Side-chain replacements in a minibinder for a DUF4262 protein

The target is a DUF4262 domain-containing protein from Mycobacteriales.

Target sequence: MRTQSDPVEFAHRAIAKRYWTVTAVRAAQRVGFPSFAYTTGLTSLGHPELIIYGLEPGVAGSILNTVGHRIARAGGRLVVGELLAGFIDGERDLMVIEALTTSDLRVALSVYGSVSALQLVWPDAAGQYPWSAGYGIAKTVQPLAGLPAA

Starting binder sequence: MPNLIYNSFHFPEKGGINYFLFVFLDEEKVTVEIYVQKKEYERILPRNATEEEVKKALDEVVEEASKDFPELKEALEENKKNIIEFFRYLKSKS

Predicted complex (target, then binder):
């Protein structure tokens, strides 16, 4: 007997329609780790899930949905190291890295058992990524789930 | 509360327009929001908002967004049901 919907049920409904869901997690202020958002359902379209850290839910969700649509329309796969233009003001791009740690994608793990994932990494105002010496944002705001791009 | 989780169903872009519609619940408030092309359509309600109050807020943000993005009207109207179901889920966990 089911008395309410849950995120896993929402994911299954989206997957049945060949869509995905976005789950956003907002960290409590006193816990000290970042907000993040991720997809569940791109795996069923033949693509790794996407995760992004450190952005407000509306911004994160819009980015993930836009990238997801490009994947769904093109039928292709994002390439590690690829730069994605048009999401950040100025001439700053998102960078794609492999997510070696996927434990944060809890809804996706509940649906699929195991997943592959890519992290979308956003740069600071000066265009620097978290692995650069001149990066201007605390690294705890946007942790890396994988190895930095070369 | 340590973490708040929310979902939104993703629908295909309509006329090349991305959007995101969600509800979340934190210690002080309920937020209902549409985010589309860097614009926000938002209502913030007290933590103890009723489902009927959330439905009204959804109607308002959908109406506002639909005026600016008529292409999204059908998709946004369809999503209201999912948002209400998810709000019920969030309340059951709070």

All structures and binding outcomes here are computed, and none has been tested by experiment.

1. What does Y89N, in the binder's second helix, do? Prediction: It is harmful relative to the starting design, which is retained. Tyr89 lies against target Ser5, Asp6 and Pro7, whereas the variant has no reliable bound arrangement. Asparagine probably offers too little surface to replace the ring.

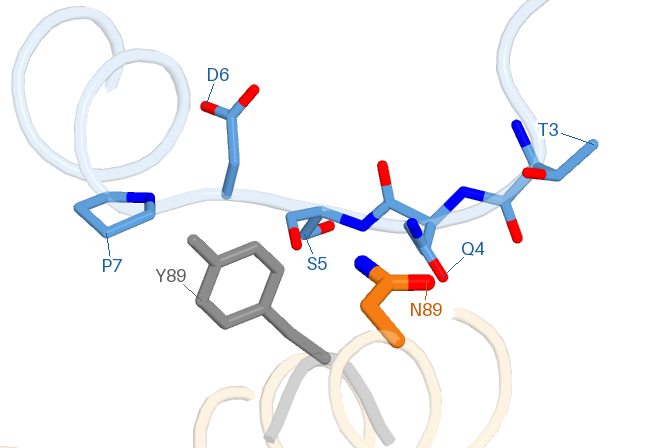
Y89N overlaid on the earlier pose near target Ser5, Asp6 and Pro7, with the old side chain gray, the new one orange and target residues blue. Only one of the repeated predictions is pictured each time, with dashes for its possible hydrogen bonds; the description keeps to bonds found in a majority of the models.

2. How does the loop replacement F11P fare? Prediction: It binds better and is carried forward. Both side chains only graze target Tyr19 and His69, but binder Glu51 gains a salt bridge to target Arg2, and binder Glu85 adds packing against Thr3 and a backbone hydrogen bond with Ser5. Proline may stiffen the loop and adjust how the binder sits.

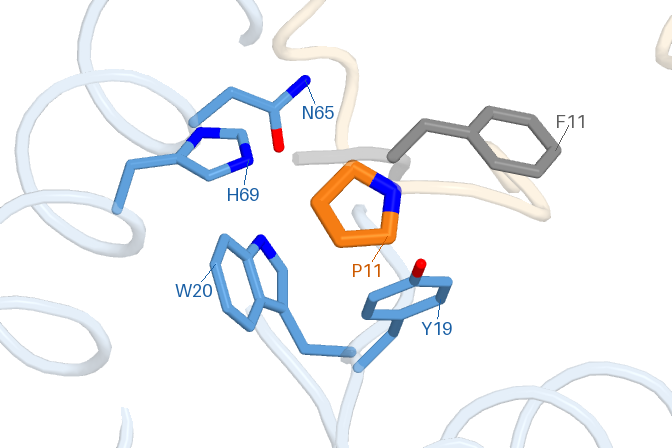
F11P beside target Tyr19, Trp20 and His69.

3. What follows from the loop replacements E13N/N18L? Prediction: The pair underperforms the best design so far in silico. Binder position 13 loses its salt bridge to target Arg73 and its contact with His69. Position 18 trades a hydrogen bond to target Thr66 for packing against Thr66 and His69, which apparently does not repay the lost polar contacts.

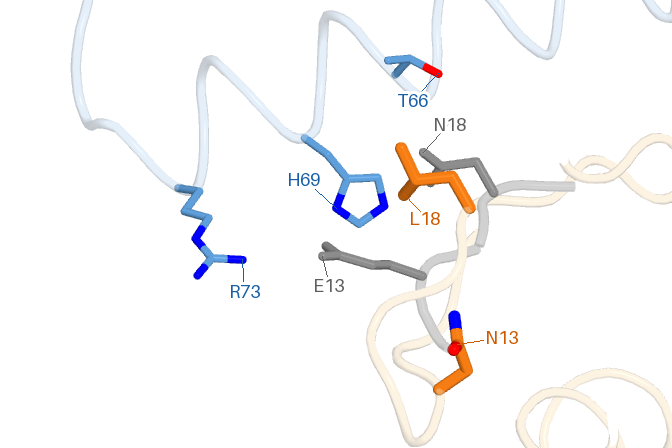
E13N/N18L with target Thr66, His69 and Arg73.

4. What happens with N18G alone? Prediction: It is strongly disfavored by the calculation. Binder Asn18 hydrogen-bonds to target Thr66, and with glycine the binder cannot be placed with confidence. The contacts do not explain so large an effect.

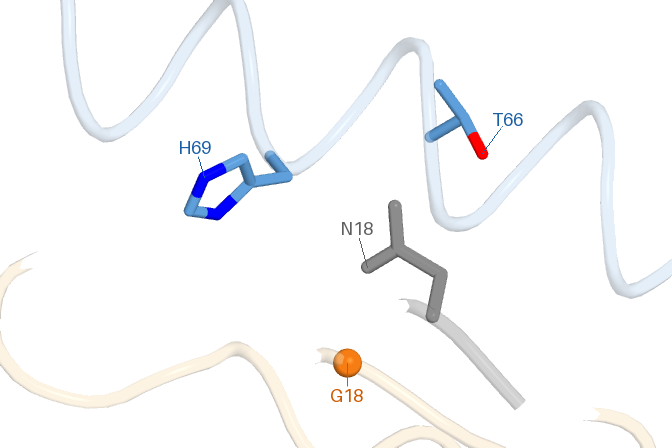
N18G near target Thr66 and His69.

5. How does N18W/E52L compare? Prediction: It binds far worse, and its placement is uncertain. A bulky ring replaces the binder asparagine bonded to target Thr66, while the first helix loses a glutamate that brushes target Arg2. Crowding near Thr66 is plausible, but either replacement could be responsible.

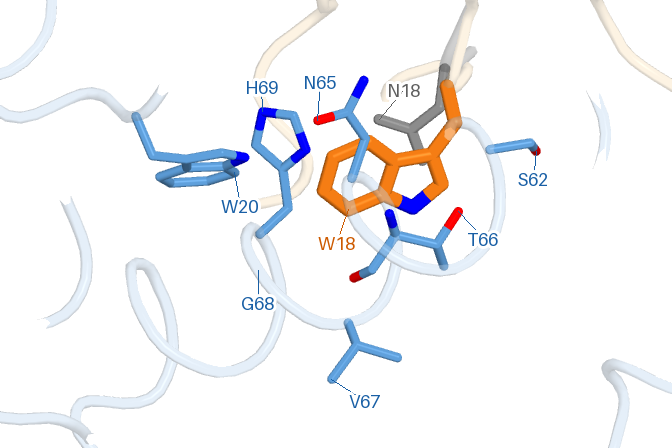
N18W overlaid on the earlier pose near target Asn65, Thr66 and His69.

6. What is the effect of N3L/E85N? Prediction: It is very harmful, leaving no dependable model of the complex. Binder Asn3 only skims target Val25 to Ala27, whereas Glu85, in the second helix, contacts target Thr3, Gln4 and Ser5 and forms a salt bridge with Arg13. Losing that charge and reach is the likelier cause, though it is not isolated.

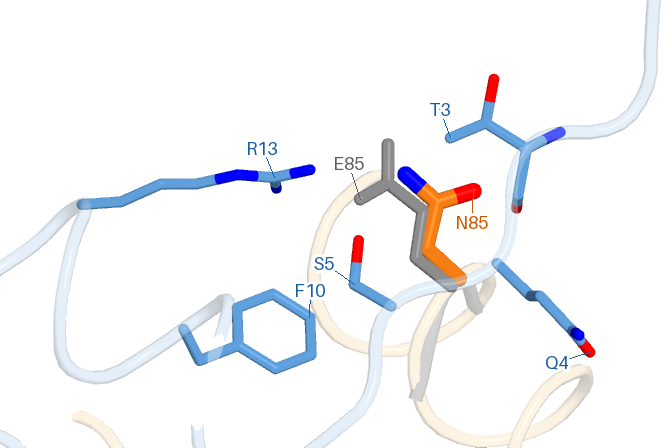
E85N overlaid on the earlier pose near target Thr3, Ser5 and Arg13.

7. What does N18G/E40R do? Prediction: It binds far better, and both replacements join F11P in the best design so far. Binder Gly18 keeps a hydrogen bond to target Thr66 through its backbone, and binder Phe20 gains contact with Ala24. Since N18G alone fares badly, E40R makes the difference in this pairing. Why is unclear: in the binder's fourth strand, Glu40 has no steady partner and Arg40 only grazes target Val59.

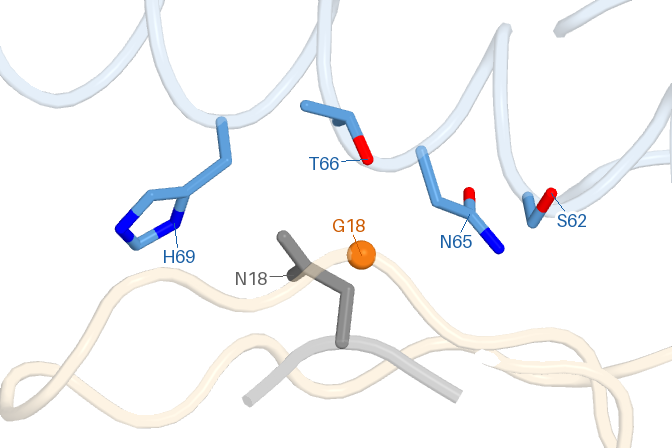
N18G among target Ser62, Asn65, Thr66 and His69.

8. How does Y89R fare? Prediction: It is far inferior by the score. The binder gives up the ring resting on target Ser5, Asp6 and Pro7, and no convincing complex emerges. With both asparagine and arginine disfavored, this site seems to prefer a flat aromatic surface.

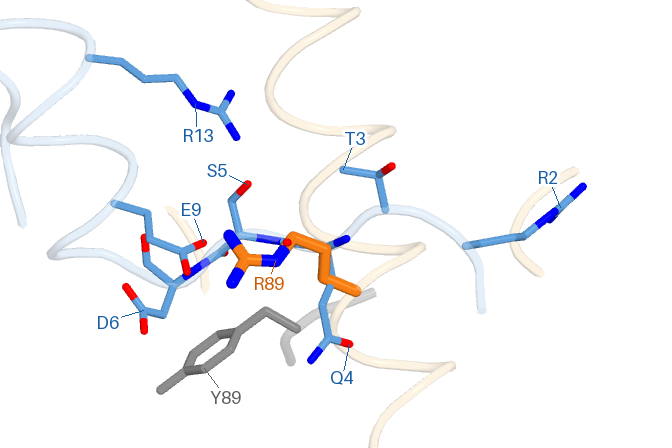
Y89R overlaid on the earlier pose near target Gln4, Ser5 and Asp6.

9. What comes of G18T/E51D? Prediction: The calculation disfavors it. Binder Thr18 hydrogen-bonds to target Thr66 and adds packing there and at Asn65 and His69. However, the shorter Asp51 in the binder's first helix loses the salt bridge to target Arg2, and binder Phe20 leaves Ala24. These losses may outweigh the added loop contacts.

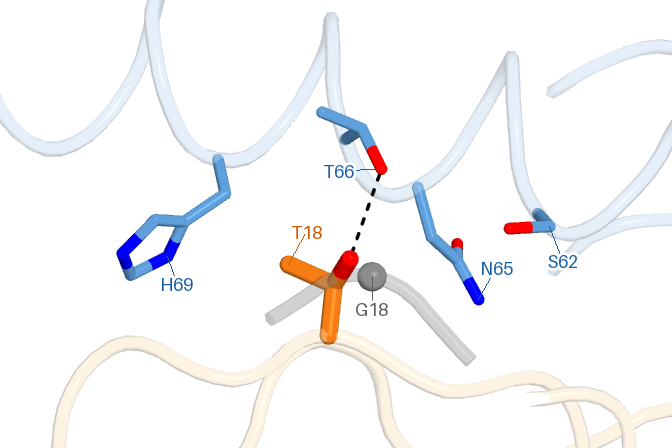
G18T beside target Asn65, Thr66 and His69.

10. What does F20A, in the binder's second strand, do? Prediction: It is very harmful. Phe20 covers target Val22, Ala24, Pro57 and Gly61, while alanine hardly reaches the target. Binder Asn3 and Ile5 also lose backbone hydrogen bonds to target Arg26 and Ala24, suggesting that the ring supports the neighboring strand pairing.

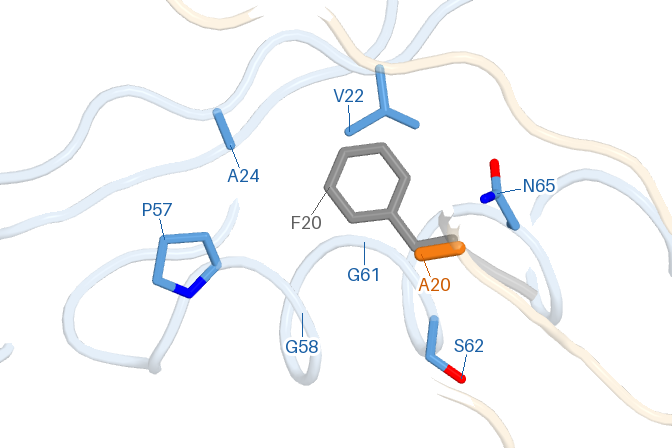
F20A facing target Val22, Ala24, Pro57 and Gly61.

11. How does F9Y/F20K compare? Prediction: It underperforms by a wide margin in silico, with no trustworthy bound position. Binder Phe9, in a loop, only brushes target Tyr19, Trp20 and Asn65. Putting a charged lysine on the nonpolar patch covered by binder Phe20 is the more probable problem, although the effects are not separated.

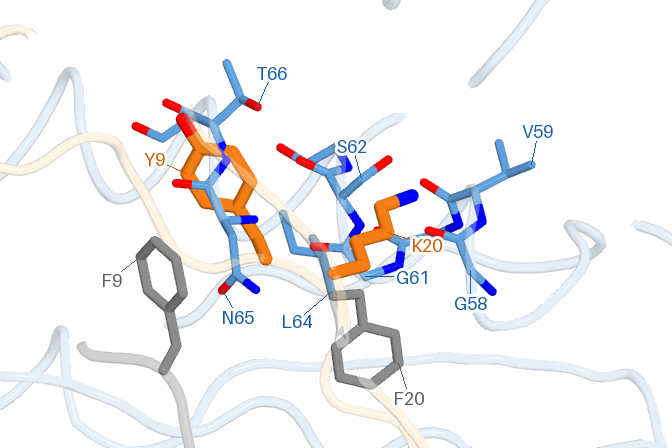
F9Y/F20K overlaid on the earlier pose near target Gly58, Gly61 and Asn65.

12. What happens with F20N? Prediction: It binds much worse. Binder Asn20 hydrogen-bonds to the backbone of target Pro57 and still touches Gly61, but loses Val22 and Ala24. The backbone bonds from binder Asn3 and Ile5 disappear again, so a polar contact seems a poor substitute for hydrophobic bulk.

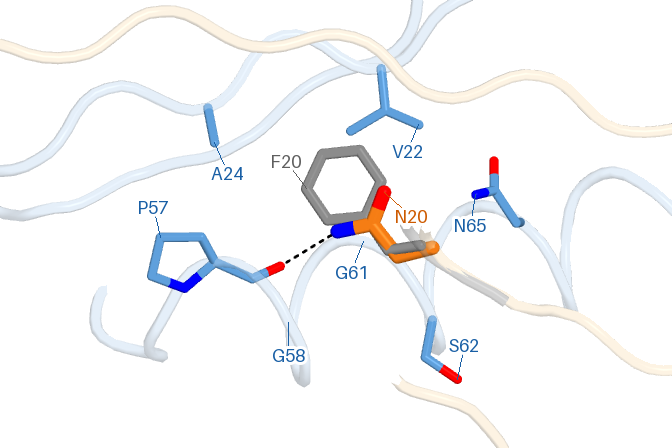
F20N with target Val22, Ala24, Pro57 and Gly61.

13. What is the effect of E13G/F24E? Prediction: The pair is helpful, and both replacements are carried forward. In the binder's second strand, Glu24 lies against target Arg26 as phenylalanine does, and adds a salt bridge. Binder Glu13 by now scarcely touches target Arg73, so glycine gives up little. The new charge pair plausibly explains the gain, though neither replacement is tested alone.

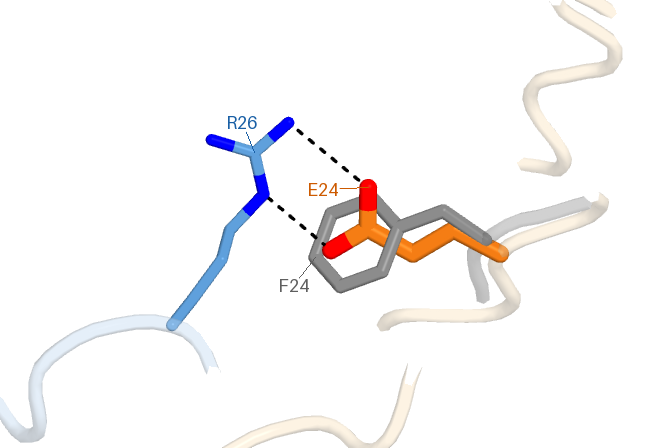
F24E beside target Arg26.

14. How does I5K/Y6P, in the binder's first strand, fare? Prediction: It is strongly disfavored by the calculation, and its binding position is unresolved. Ile5 pairs with the backbone of target Ala24 and contacts Pro57. Binder Tyr6 rests against target Pro7, Phe10 and Thr21 and hydrogen-bonds to the backbones of Pro7 and Ala11. Lysine brings charge to a nonpolar site and proline lacks a backbone NH, so either could disrupt this strand.

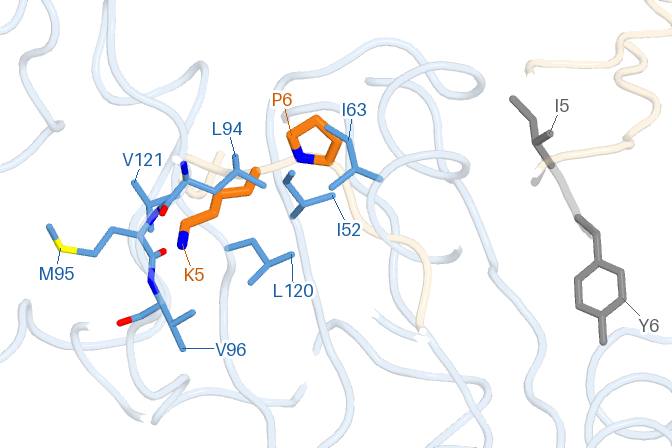
I5K/Y6P overlaid on the earlier pose, with target Ile52, Ile63, Leu94 and Leu120.

15. What does Y6F/F20N do? Prediction: It is inferior by the score. Without its hydroxyl, binder residue 6 moves from target Pro7 and Ala11 to Ala24 and Pro57, and binder Ser8 pairs with Val22, suggesting a slipped strand. Binder Asn20 again trades most of the ring's packing for a hydrogen bond to target Pro57. F20N is already unfavorable in an earlier design, so the cost cannot be assigned to Y6F.

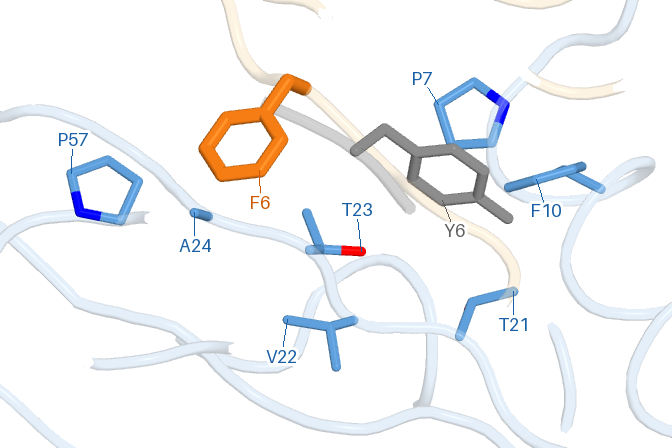
Y6F among target Pro7, Phe10, Ala24 and Pro57.

16. What follows from the loop replacements H10L/G16L? Prediction: They are harmless but bring no clear gain, and are not kept. Unlike histidine, binder Leu10 settles against target Asn65 and His69. Leu16 also leans on His69, which glycine only grazes. Extra nonpolar contact here appears to add little.

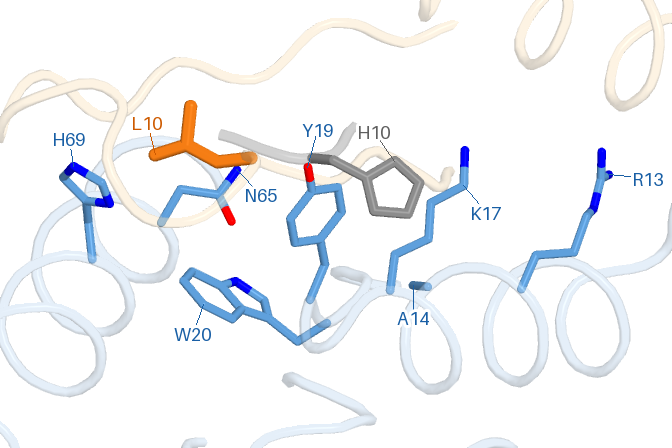
H10L near target Trp20, Asn65 and His69.

17. How does G16L/F22V compare? Prediction: It binds worse than the best design so far. Binder Leu16 lies against target His69 and Arg73, but the smaller Val22 in the binder's second strand loses phenylalanine's contact with target Pro57. Since G16L is tolerated alongside H10L, the missing ring is the likelier cause.

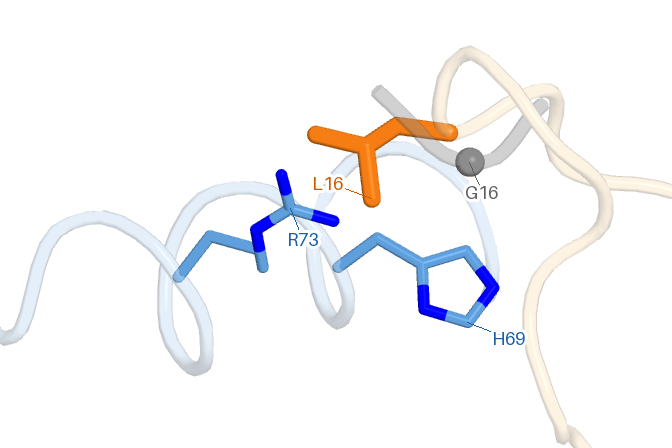
G16L beside target His69 and Arg73.

The best design overall carries F11P/E13G/N18G/F24E/E40R and is predicted to bind far better than the start.

Final sequence: MPNLIYNSFHPPGKGGIGYFLFVELDEEKVTVEIYVQKKRYERILPRNATEEEVKKALDEVVEEASKDFPELKEALEENKKNIIEFFRYLKSKS

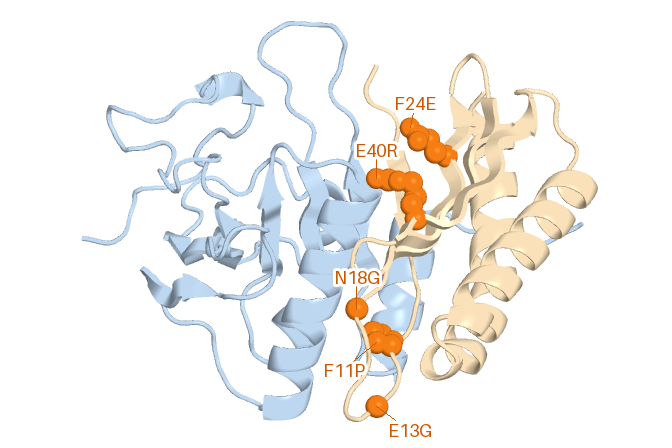
The final complex, with the target pale blue, the binder pale orange and side chains that differ from the start as orange spheres.

Against this target, the predictions favor a binder strand, including Ile5 and Tyr6, that runs along target Val22 to Ala24, supported by aromatic packing. The clearest preferences are for binder Phe20 on the nonpolar patch around target Val22, Ala24 and Pro57, and binder Tyr89 against target Ser5 to Pro7. Support for binder Ile5, Tyr6 and Phe22 comes only from paired replacements.

Around this core, the models favor complementary charges: binder Glu24, Glu51 and Glu85 meet target Arg26, Arg2 and Arg13, respectively, and binder Arg40 reaches target Glu56 in the final complex. In the binder's loop, they favor proline at 11, and glycine at 18 when Arg40 accompanies it. They argue against small or polar side chains at 20, asparagine or arginine at 89, and combinations that disturb the first strand or trade salt bridges for extra loop packing.